The target is diadenosine tetraphosphate (Ap4A) hydrolase from the Terrabacteria group.

Target sequence: MGQITEPQTCFICRKHNGEIDSPGGAVYEDEWVFAGHAFIPDGKDTAYLGMLLLEPKRHVANWIDLSDAEGEAMGRAAARIARALKKVCRAEHVYTFVLGHSIDHLHMFIIPRYPDTPREFWGLNVDDWPGAPRGGIEEIEDLCEDLRSALE

Starting binder: KVLSYEELYKKIKKTIKEIEELKKKNNDLKKSKSLINELASDYYAYKAKNQHSKDKKDKERLKELEEAYKYAVDLFHKLFYKEIVNALRQ

Predicted starting complex, target first:
């Protein structure tokens, strides 16, 4: 159903092509994958700091659609990014998950759990914690710069 | 099956209006995405047929359609920015 036309109208593909700015710029990028910070939710001034998205550059919907080379690139990047997040954010834990219910371009969340996060907010609920570290565009830019430095 | 210049131009304008109406009426991201994807299919079919023409008029028409098409896609993403950002988290 329009595989050729989906990349040109896909928000994520346009972000990878530079047509839509990723907040703080690419944290990690190679020929296979792109990782950047999640957008600030509309109606909010801040986002959960360190909530990253790792995406294949090819327009594919899910893990089952990846080539072996793409899967290897995604896995390698995810591990490197998780280590950078643990170091830079001083995370106690790093979550990775794919939901993909609404957007048909594969995007893997990579999210630090900060110290003192109450148990009720662990996992998928870390962003619901009122005490979570949050930042606006300036803080996101600073974090992404630190992450890029840690990934060198 | 490939639309003429006039038909595609008219469809681009119609799609823009429909997406604006869907935003106002019920904020319908899914249906709006379907409309923009259909437009993309028609645009790229036109481009494939016409991109190698040496006729100056054909080149000017393709450029004009490309600009109008890109405007439509950009408008779609601007109008539904909030919904797309939220949908990424689902």
């Amino acid at each position: 159903m329009g595989q050729i036309t989906e990349p040109q109208t896909c928000f994520i593909c346009r972000k990878h092509n530079g047509e839509i700015d990723s907040p703080g710029g690419a944290v990690y990028e190679d020929e296979w994958v792109f990782a950047g910070h999640a957008f600030i939710p509309d109606g909010k001034d801040t986002a959960y700091l360190g909530m990253l998205l790792l995406e294949p550059k090819r327009h594919v919907a899910n893990w089952i659609d990846l080539s072996d080379a793409e899967g290897e690139a995604m896995g390698r990047a995810a591990a490197r990014i998780a280590r950078a997040l643990k170091k830079v954010c001083r995370a106690e834990h790093v979550y990775t998950f794919v939901l993909g219910h609404s957007i048909d371009h594969l995007h893997m969340f990579i999210i630090p759990r900060y110290p003192d996060t109450p148990r009720e907010f662990w996992g998928l609920n870390v962003d619901d914690w009122p005490g979570a570290p949050r930042g606006g565009i300036e803080e996101i830019e600073d974090l992404c710069e630190d992450l890029r430095s840690a990934l060198e | 099956k490939v639309l003429s210049y006039e038909e595609l131009y008219k469809k681009i304008k119609k799609t823009i209006k429909e997406i604006e109406e869907l935003k106002k009426k019920n904020n319908d991201l899914k249906k709006s995405k379907s409309l923009i994807n259909e437009l993309a299919s028609d645009y790229y079919a036109y481009k494939a047929k016409n991109q190698h023409s040496k006729d100056k008029k054909d080149k000017e028409r393709l450029k004009e359609l490309e600009e109008a098409y890109k405007y439509a896609v950009d408008l779609f993403h601007k109008l539904f920015y909030k919904e797309i950002v939220n949908a990424l988290r689902q």

All structures and binding outcomes here are computed predictions, not measurements.

## Step 1: R89N

In our computational screen, R89N is predicted to weaken binding sharply. In the baseline, the best design so far, Arg89 sits at the end of binder helix 3, hydrogen bonding to the backbone of target Phe39 and forming a salt bridge with target Asp127. The variant cannot be placed reliably on the target. Asparagine is probably too short to reach these partners.

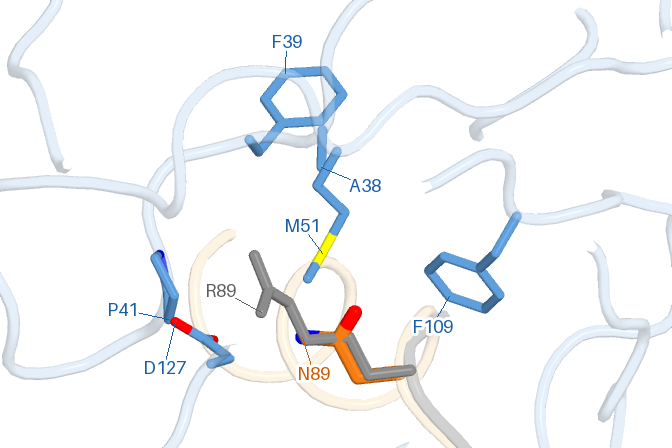
R89N near target Phe39, Pro41 and Asp127, with the old side chain in gray, the new one in orange and target residues in blue. These views use one predicted model apiece and draw its polar contacts as dashes; the text follows the consensus of the predictions, so the two can differ.

## Step 2: A87P

For the A87P variant, predicted affinity falls far below the baseline. Binder Ala87 rests against target Ile103, and with proline no dependable complex emerges. Proline lacks the amide hydrogen a helix needs, so it may distort the end of helix 3 and displace the neighboring interface residues.

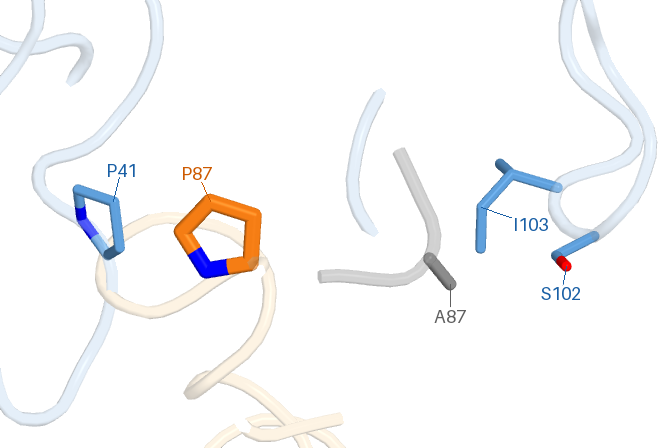
A87P laid onto the baseline pose, near target Pro41, Ser102 and Ile103.

## Step 3: I36V, V85A and L88E

The computed binding call for I36V, V85A and L88E together is a large loss. Binder Ile36, on helix 2, touches target Thr9, and Val85 touches target Phe39. Leu88 nestles among target Phe11, Ile12, Ile103 and His107, its backbone hydrogen bonding to the histidine.

The variant has no trustworthy pose. A charge in this largely hydrophobic site is a plausible cause, but the other substitutions also remove nonpolar surface, and their effects cannot be separated.

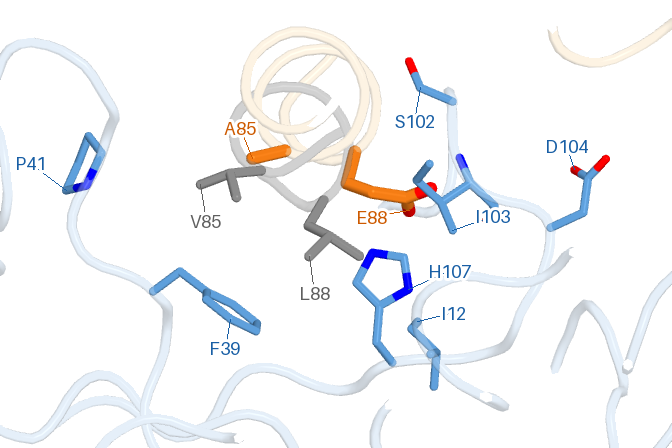
L88E and V85A laid onto the baseline pose, near target Ile12, Phe39, Ile103 and His107.

## Step 4: K33I, A40K and Q90F

With K33I, A40K and Q90F, the modelled association deteriorates badly. On helix 2, Lys33 only grazes target Thr9, while Ala40 lies against target Thr5. The binder's terminal Gln90 hydrogen bonds to target His101 and Ser102.

No reliable placement is found for the variant. Phenylalanine cannot make glutamine's side-chain hydrogen bonds, and lysine may fit poorly at position 40, but neither is tested alone.

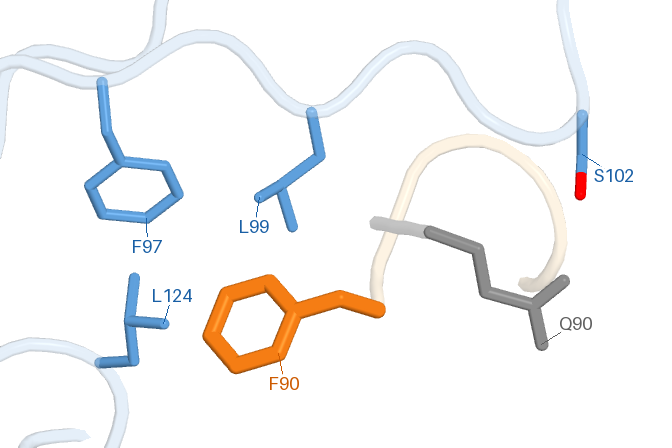
Q90F laid onto the baseline pose, near target Phe97, Leu99, Ser102 and Leu124.

## Step 5: K33H, A40E and Q90N

The combination of K33H, A40E and Q90N is predicted to leave binding about unchanged. Binder His33 hydrogen bonds to the backbone of target Thr9. Glu40 lies along target Ile4, Pro7 and Thr9, hydrogen bonding to the backbone of Gln8 and Thr9 and to the Thr9 side chain. Binder His77 also settles against Thr9.

Meanwhile, Asn90 keeps the backbone links to target His101 but loses the bond to Ser102, and binder Tyr44 leaves target Gln8. Gains and losses may cancel.

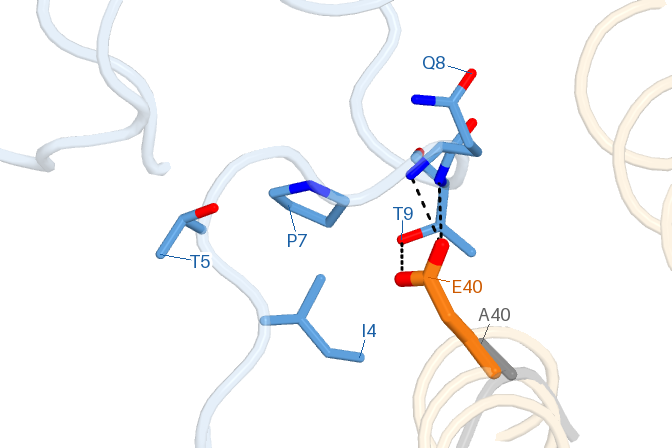
A40E beside target Ile4, Thr5, Pro7, Gln8 and Thr9.

## Step 6: R89K

For the R89K variant, predicted affinity falls. Lysine keeps the salt bridge with target Asp127 but loses arginine's hydrogen bond to the backbone of target Phe39. Positive charge alone therefore seems insufficient, and engaging the loop around Phe39 may matter more.

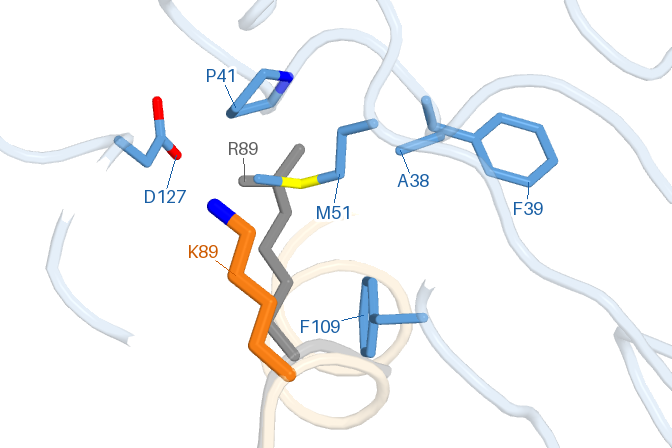
R89K near target Phe39, Pro41 and Asp127.

## Step 7: I84V

The computed call for I84V is a loss of binding. On helix 3, both residues touch target Phe11, so the contacts show no obvious cause. Valine is one carbon smaller and may cover the ring less snugly.

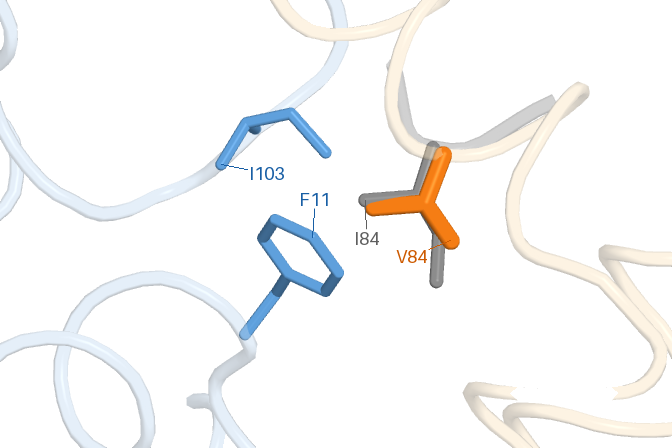
I84V beside target Phe11 and Ile103.

## Step 8: H77N

With H77N, the predicted association deteriorates severely. His77, on helix 3, lies against target Phe11, Arg14 and Ile20, and hydrogen bonds to Arg14 and the backbone of Thr9. The variant yields no credible complex. Asparagine can still form hydrogen bonds, but is probably too small and polar to replace the ring's packing.

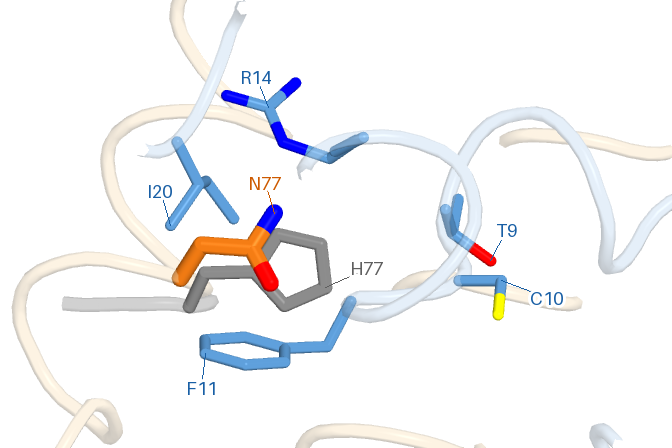
H77N among target Thr9, Phe11, Arg14 and Ile20.

## Step 9: N37T

N37T is predicted to weaken binding. Asn37, on helix 2, hydrogen bonds to target Thr9, whereas threonine merely brushes target Thr5, Glu6 and Thr9. Binder Ala40 also loses touch with Thr5. The shorter, branched side chain apparently cannot bring its hydroxyl within bonding range.

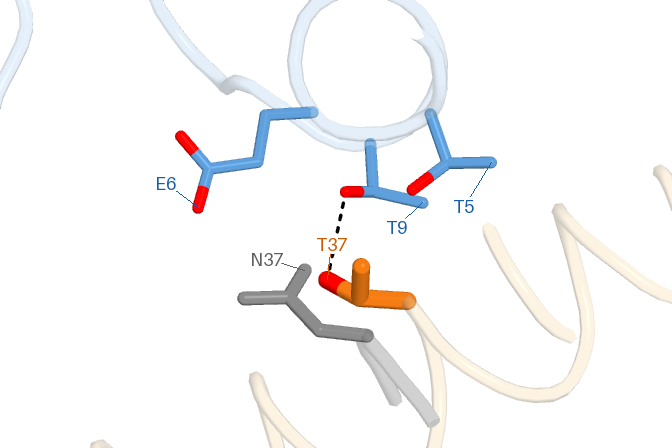
N37T near target Thr5, Glu6 and Thr9.

## Step 10: A40E

For the variant carrying only A40E, predicted affinity rises. Alanine touches only target Thr5, while glutamate extends along Ile4, Pro7 and Thr9 and hydrogen bonds to the Gln8 and Thr9 backbone and the Thr9 side chain. Again, binder His77 gains contact with Thr9 and Tyr44 loses contact with Gln8.

A carboxylate is well suited to the exposed amide groups of a loop, which likely explains the gain. The result also suggests that K33H, Q90N or both offset this benefit in step 5. A40E joins the baseline.

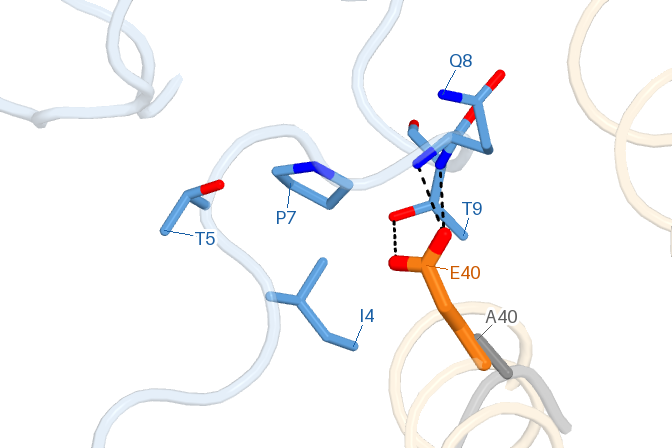
A40E against the target loop containing Ile4, Pro7, Gln8 and Thr9.

## Step 11: R89Y

The computed binding call for R89Y is a gain. In the current baseline, Arg89 touches target Pro41 and pairs with Asp127. Tyrosine gives up the salt bridge, keeps the Pro41 contact, reaches target Met51 and hydrogen bonds to the Phe39 backbone. Binder Leu88 also gains contact with Phe39.

The charge is thus dispensable. Taken with asparagine and lysine, this suggests a preference for a long side chain with a flat, hydrogen-bonding end. R89Y is carried forward.

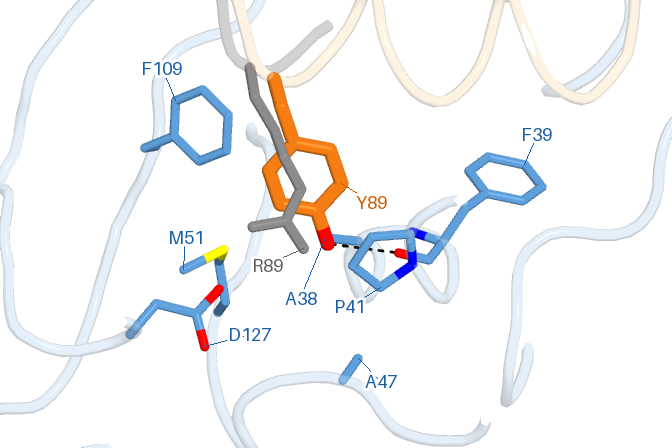
R89Y among target Phe39, Pro41, Met51 and Asp127.

## Step 12: K33R, H77N and V85I

With K33R, H77N and V85I, the modelled association deteriorates greatly. Binder Asn77 retains only a contact with target Arg14, losing histidine's hydrogen bonds and its packing against Thr9 and Phe11. Position 33 trades target Thr9 for a hydrogen bond to the Ser102 backbone, which may signal a shifted pose. Ile85 touches target Phe11 as well as Phe39, while Leu88 leaves Phe39.

H77N is the likeliest cause given step 8, although the others may contribute.

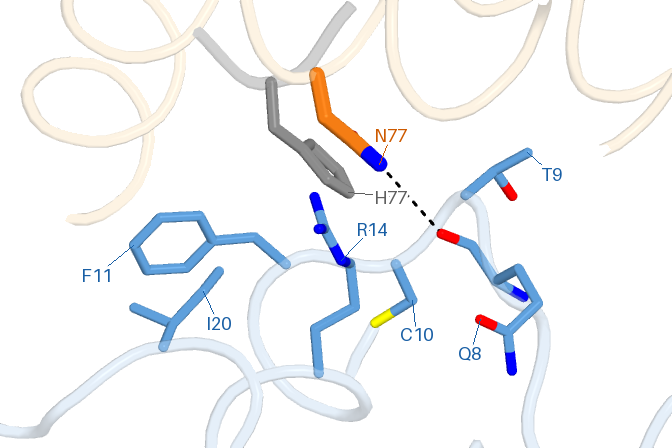
H77N near target Thr9, Phe11, Arg14 and Ile20.

## Step 13: Y44F

Y44F is predicted to leave binding essentially unchanged. Tyr44, on helix 2, leans on target Ile4, and phenylalanine only skims it. Neither the hydroxyl nor this contact seems to contribute much. The baseline keeps tyrosine.

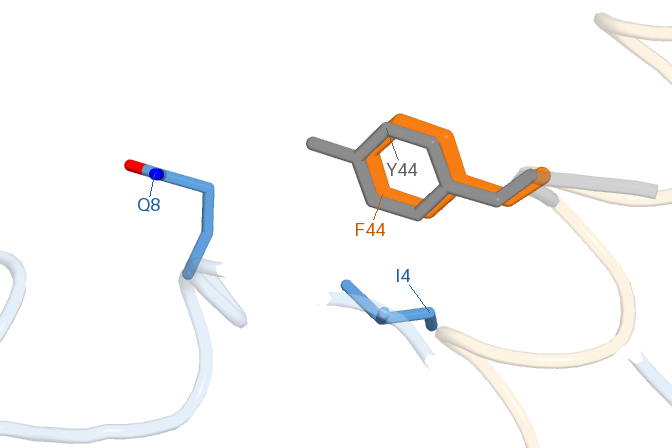
Y44F near target Ile4 and Gln8.

## Step 14: K33Q, Y44F and H77L

For the variant combining K33Q, Y44F and H77L, predicted affinity rises. Binder Gln33 replaces lysine's simple contact with target Thr9 with a hydrogen bond to its backbone, and Phe44 again skims Ile4. Leu77 stays against target Phe11 and Arg14 but gives up histidine's hydrogen bonds and Thr9 contact. Elsewhere, Glu40 leaves target Ile4, Leu88 leaves Phe39, and Gln90 loses a backbone bond to His101.

Since Y44F alone is neutral, the gain probably comes from K33Q, H77L or both. Leucine's success in this combination suggests that nonpolar bulk matters more than hydrogen bonding at position 77. All three substitutions enter the baseline.

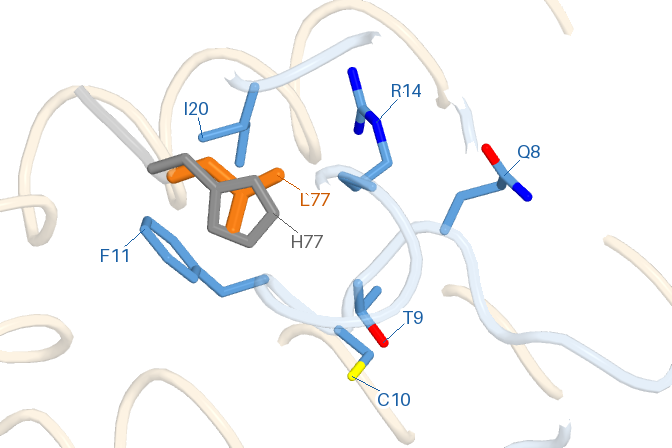
H77L near target Thr9, Phe11, Arg14 and Ile20.

## Step 15: E40S, F44Y and K82G

The computed call for E40S, F44Y and K82G is a loss of binding. Ser40 keeps only a faint contact with target Thr9 and none of glutamate's hydrogen bonds. Gly82, on helix 3, loses most of lysine's contact with target Asp42, and binder Val73 leaves target Gln8.

In return, Tyr44 touches and hydrogen bonds to Gln8, Tyr89 reaches target Phe109, and Gln90 regains its bond to His101. Losing the glutamate probably outweighs these gains, though glycine may also loosen the helix.

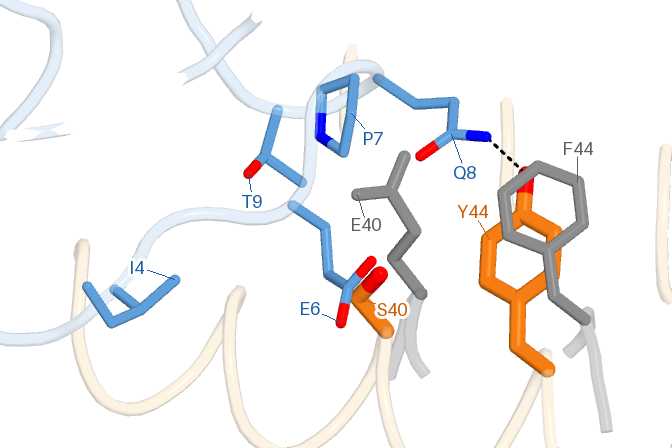
E40S and F44Y beside target Ile4, Pro7, Gln8 and Thr9.

## Step 16: E40D

With E40D, the predicted association deteriorates. Aspartate still touches target Thr9 but loses the Pro7 contact and the hydrogen bonds to Gln8 and Thr9. Because the charge is the same, glutamate's extra reach appears to be what counts.

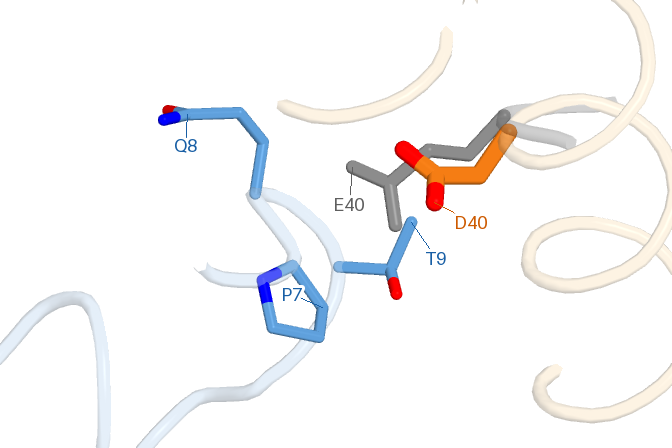
E40D beside target Pro7, Gln8 and Thr9.

## Step 17: F76Q, N86H and L88Q

Together, F76Q, N86H and L88Q are predicted to weaken binding drastically. Binder Phe76 is only just in contact with target Thr9, Asn86 touches target Asp42 and hydrogen bonds to its backbone, and Leu88 fills the site formed by target Phe11, Ile12, Ile103 and His107.

The variant has no dependable pose. As in step 3, a polar replacement for Leu88 is a likely cause, but it is not isolated.

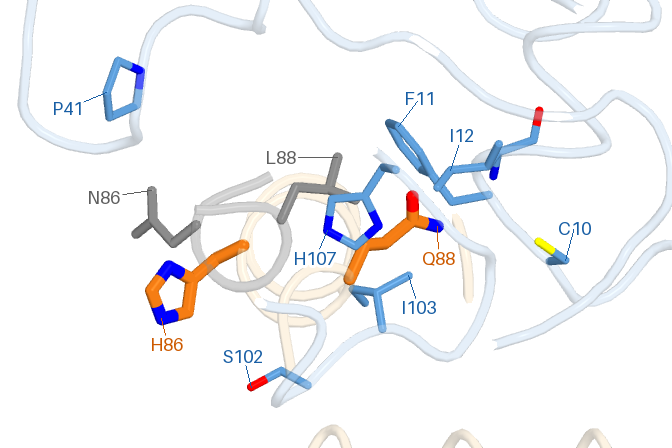
L88Q and N86H laid onto the baseline pose, near target Phe11, Ile12, Pro41, Ile103 and His107.

## The resulting design

The best design is the baseline from step 14, carrying K33Q, A40E, Y44F, H77L and R89Y. Its interface is modelled with confidence, and it is predicted to bind far better than the starting binder.

Final binder: KVLSYEELYKKIKKTIKEIEELKKKNNDLKKSQSLINELESDYFAYKAKNQHSKDKKDKERLKELEEAYKYAVDLFLKLFYKEIVNALYQ

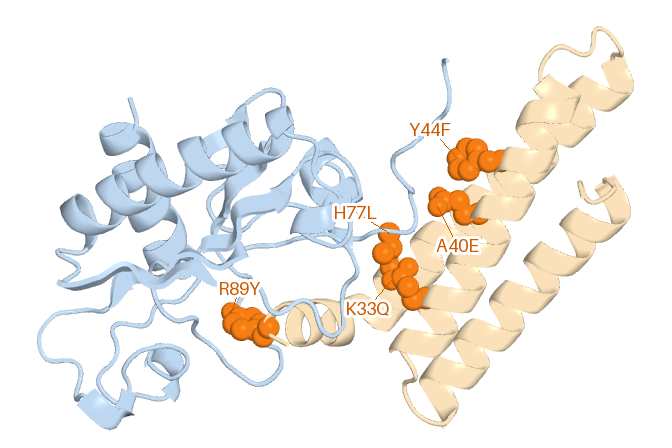
The whole final complex, with the target in pale blue, the binder in pale orange and side chains that differ from the start as orange spheres.

## What this target wants

From helix 2, the predictions favor polar side chains long enough to hydrogen bond with the target's loop at Gln8 and Thr9. Glu40 and Asn37 have the clearest support, and Gln33 fits the pattern without a test of its own. Position 44 accepts either tyrosine or phenylalanine.

From helix 3, they favor nonpolar bulk around target Phe11, Ile12, Phe39 and Ile103, supplied by Leu77, Tyr81, Ile84, Val85 and Leu88. Position 89 does best with tyrosine, which combines packing against target Pro41 and Met51 with a hydrogen bond to the Phe39 backbone. At the edges, binder Asp74 pairs with target Arg14, Lys82 and Asn86 meet Asp42, and Gln90 bonds to Gly100, His101 and Ser102. These edge residues, like Tyr81, Val85 and Leu88, are never varied alone, so their individual worth is less certain.

The predictions disfavor aspartate at binder position 40, threonine at 37, asparagine at 77, valine at 84, proline at 87, asparagine or lysine at 89 and, more tentatively, polar residues at 88. Across the interface, they reward reach and fit more than simply conserving charge.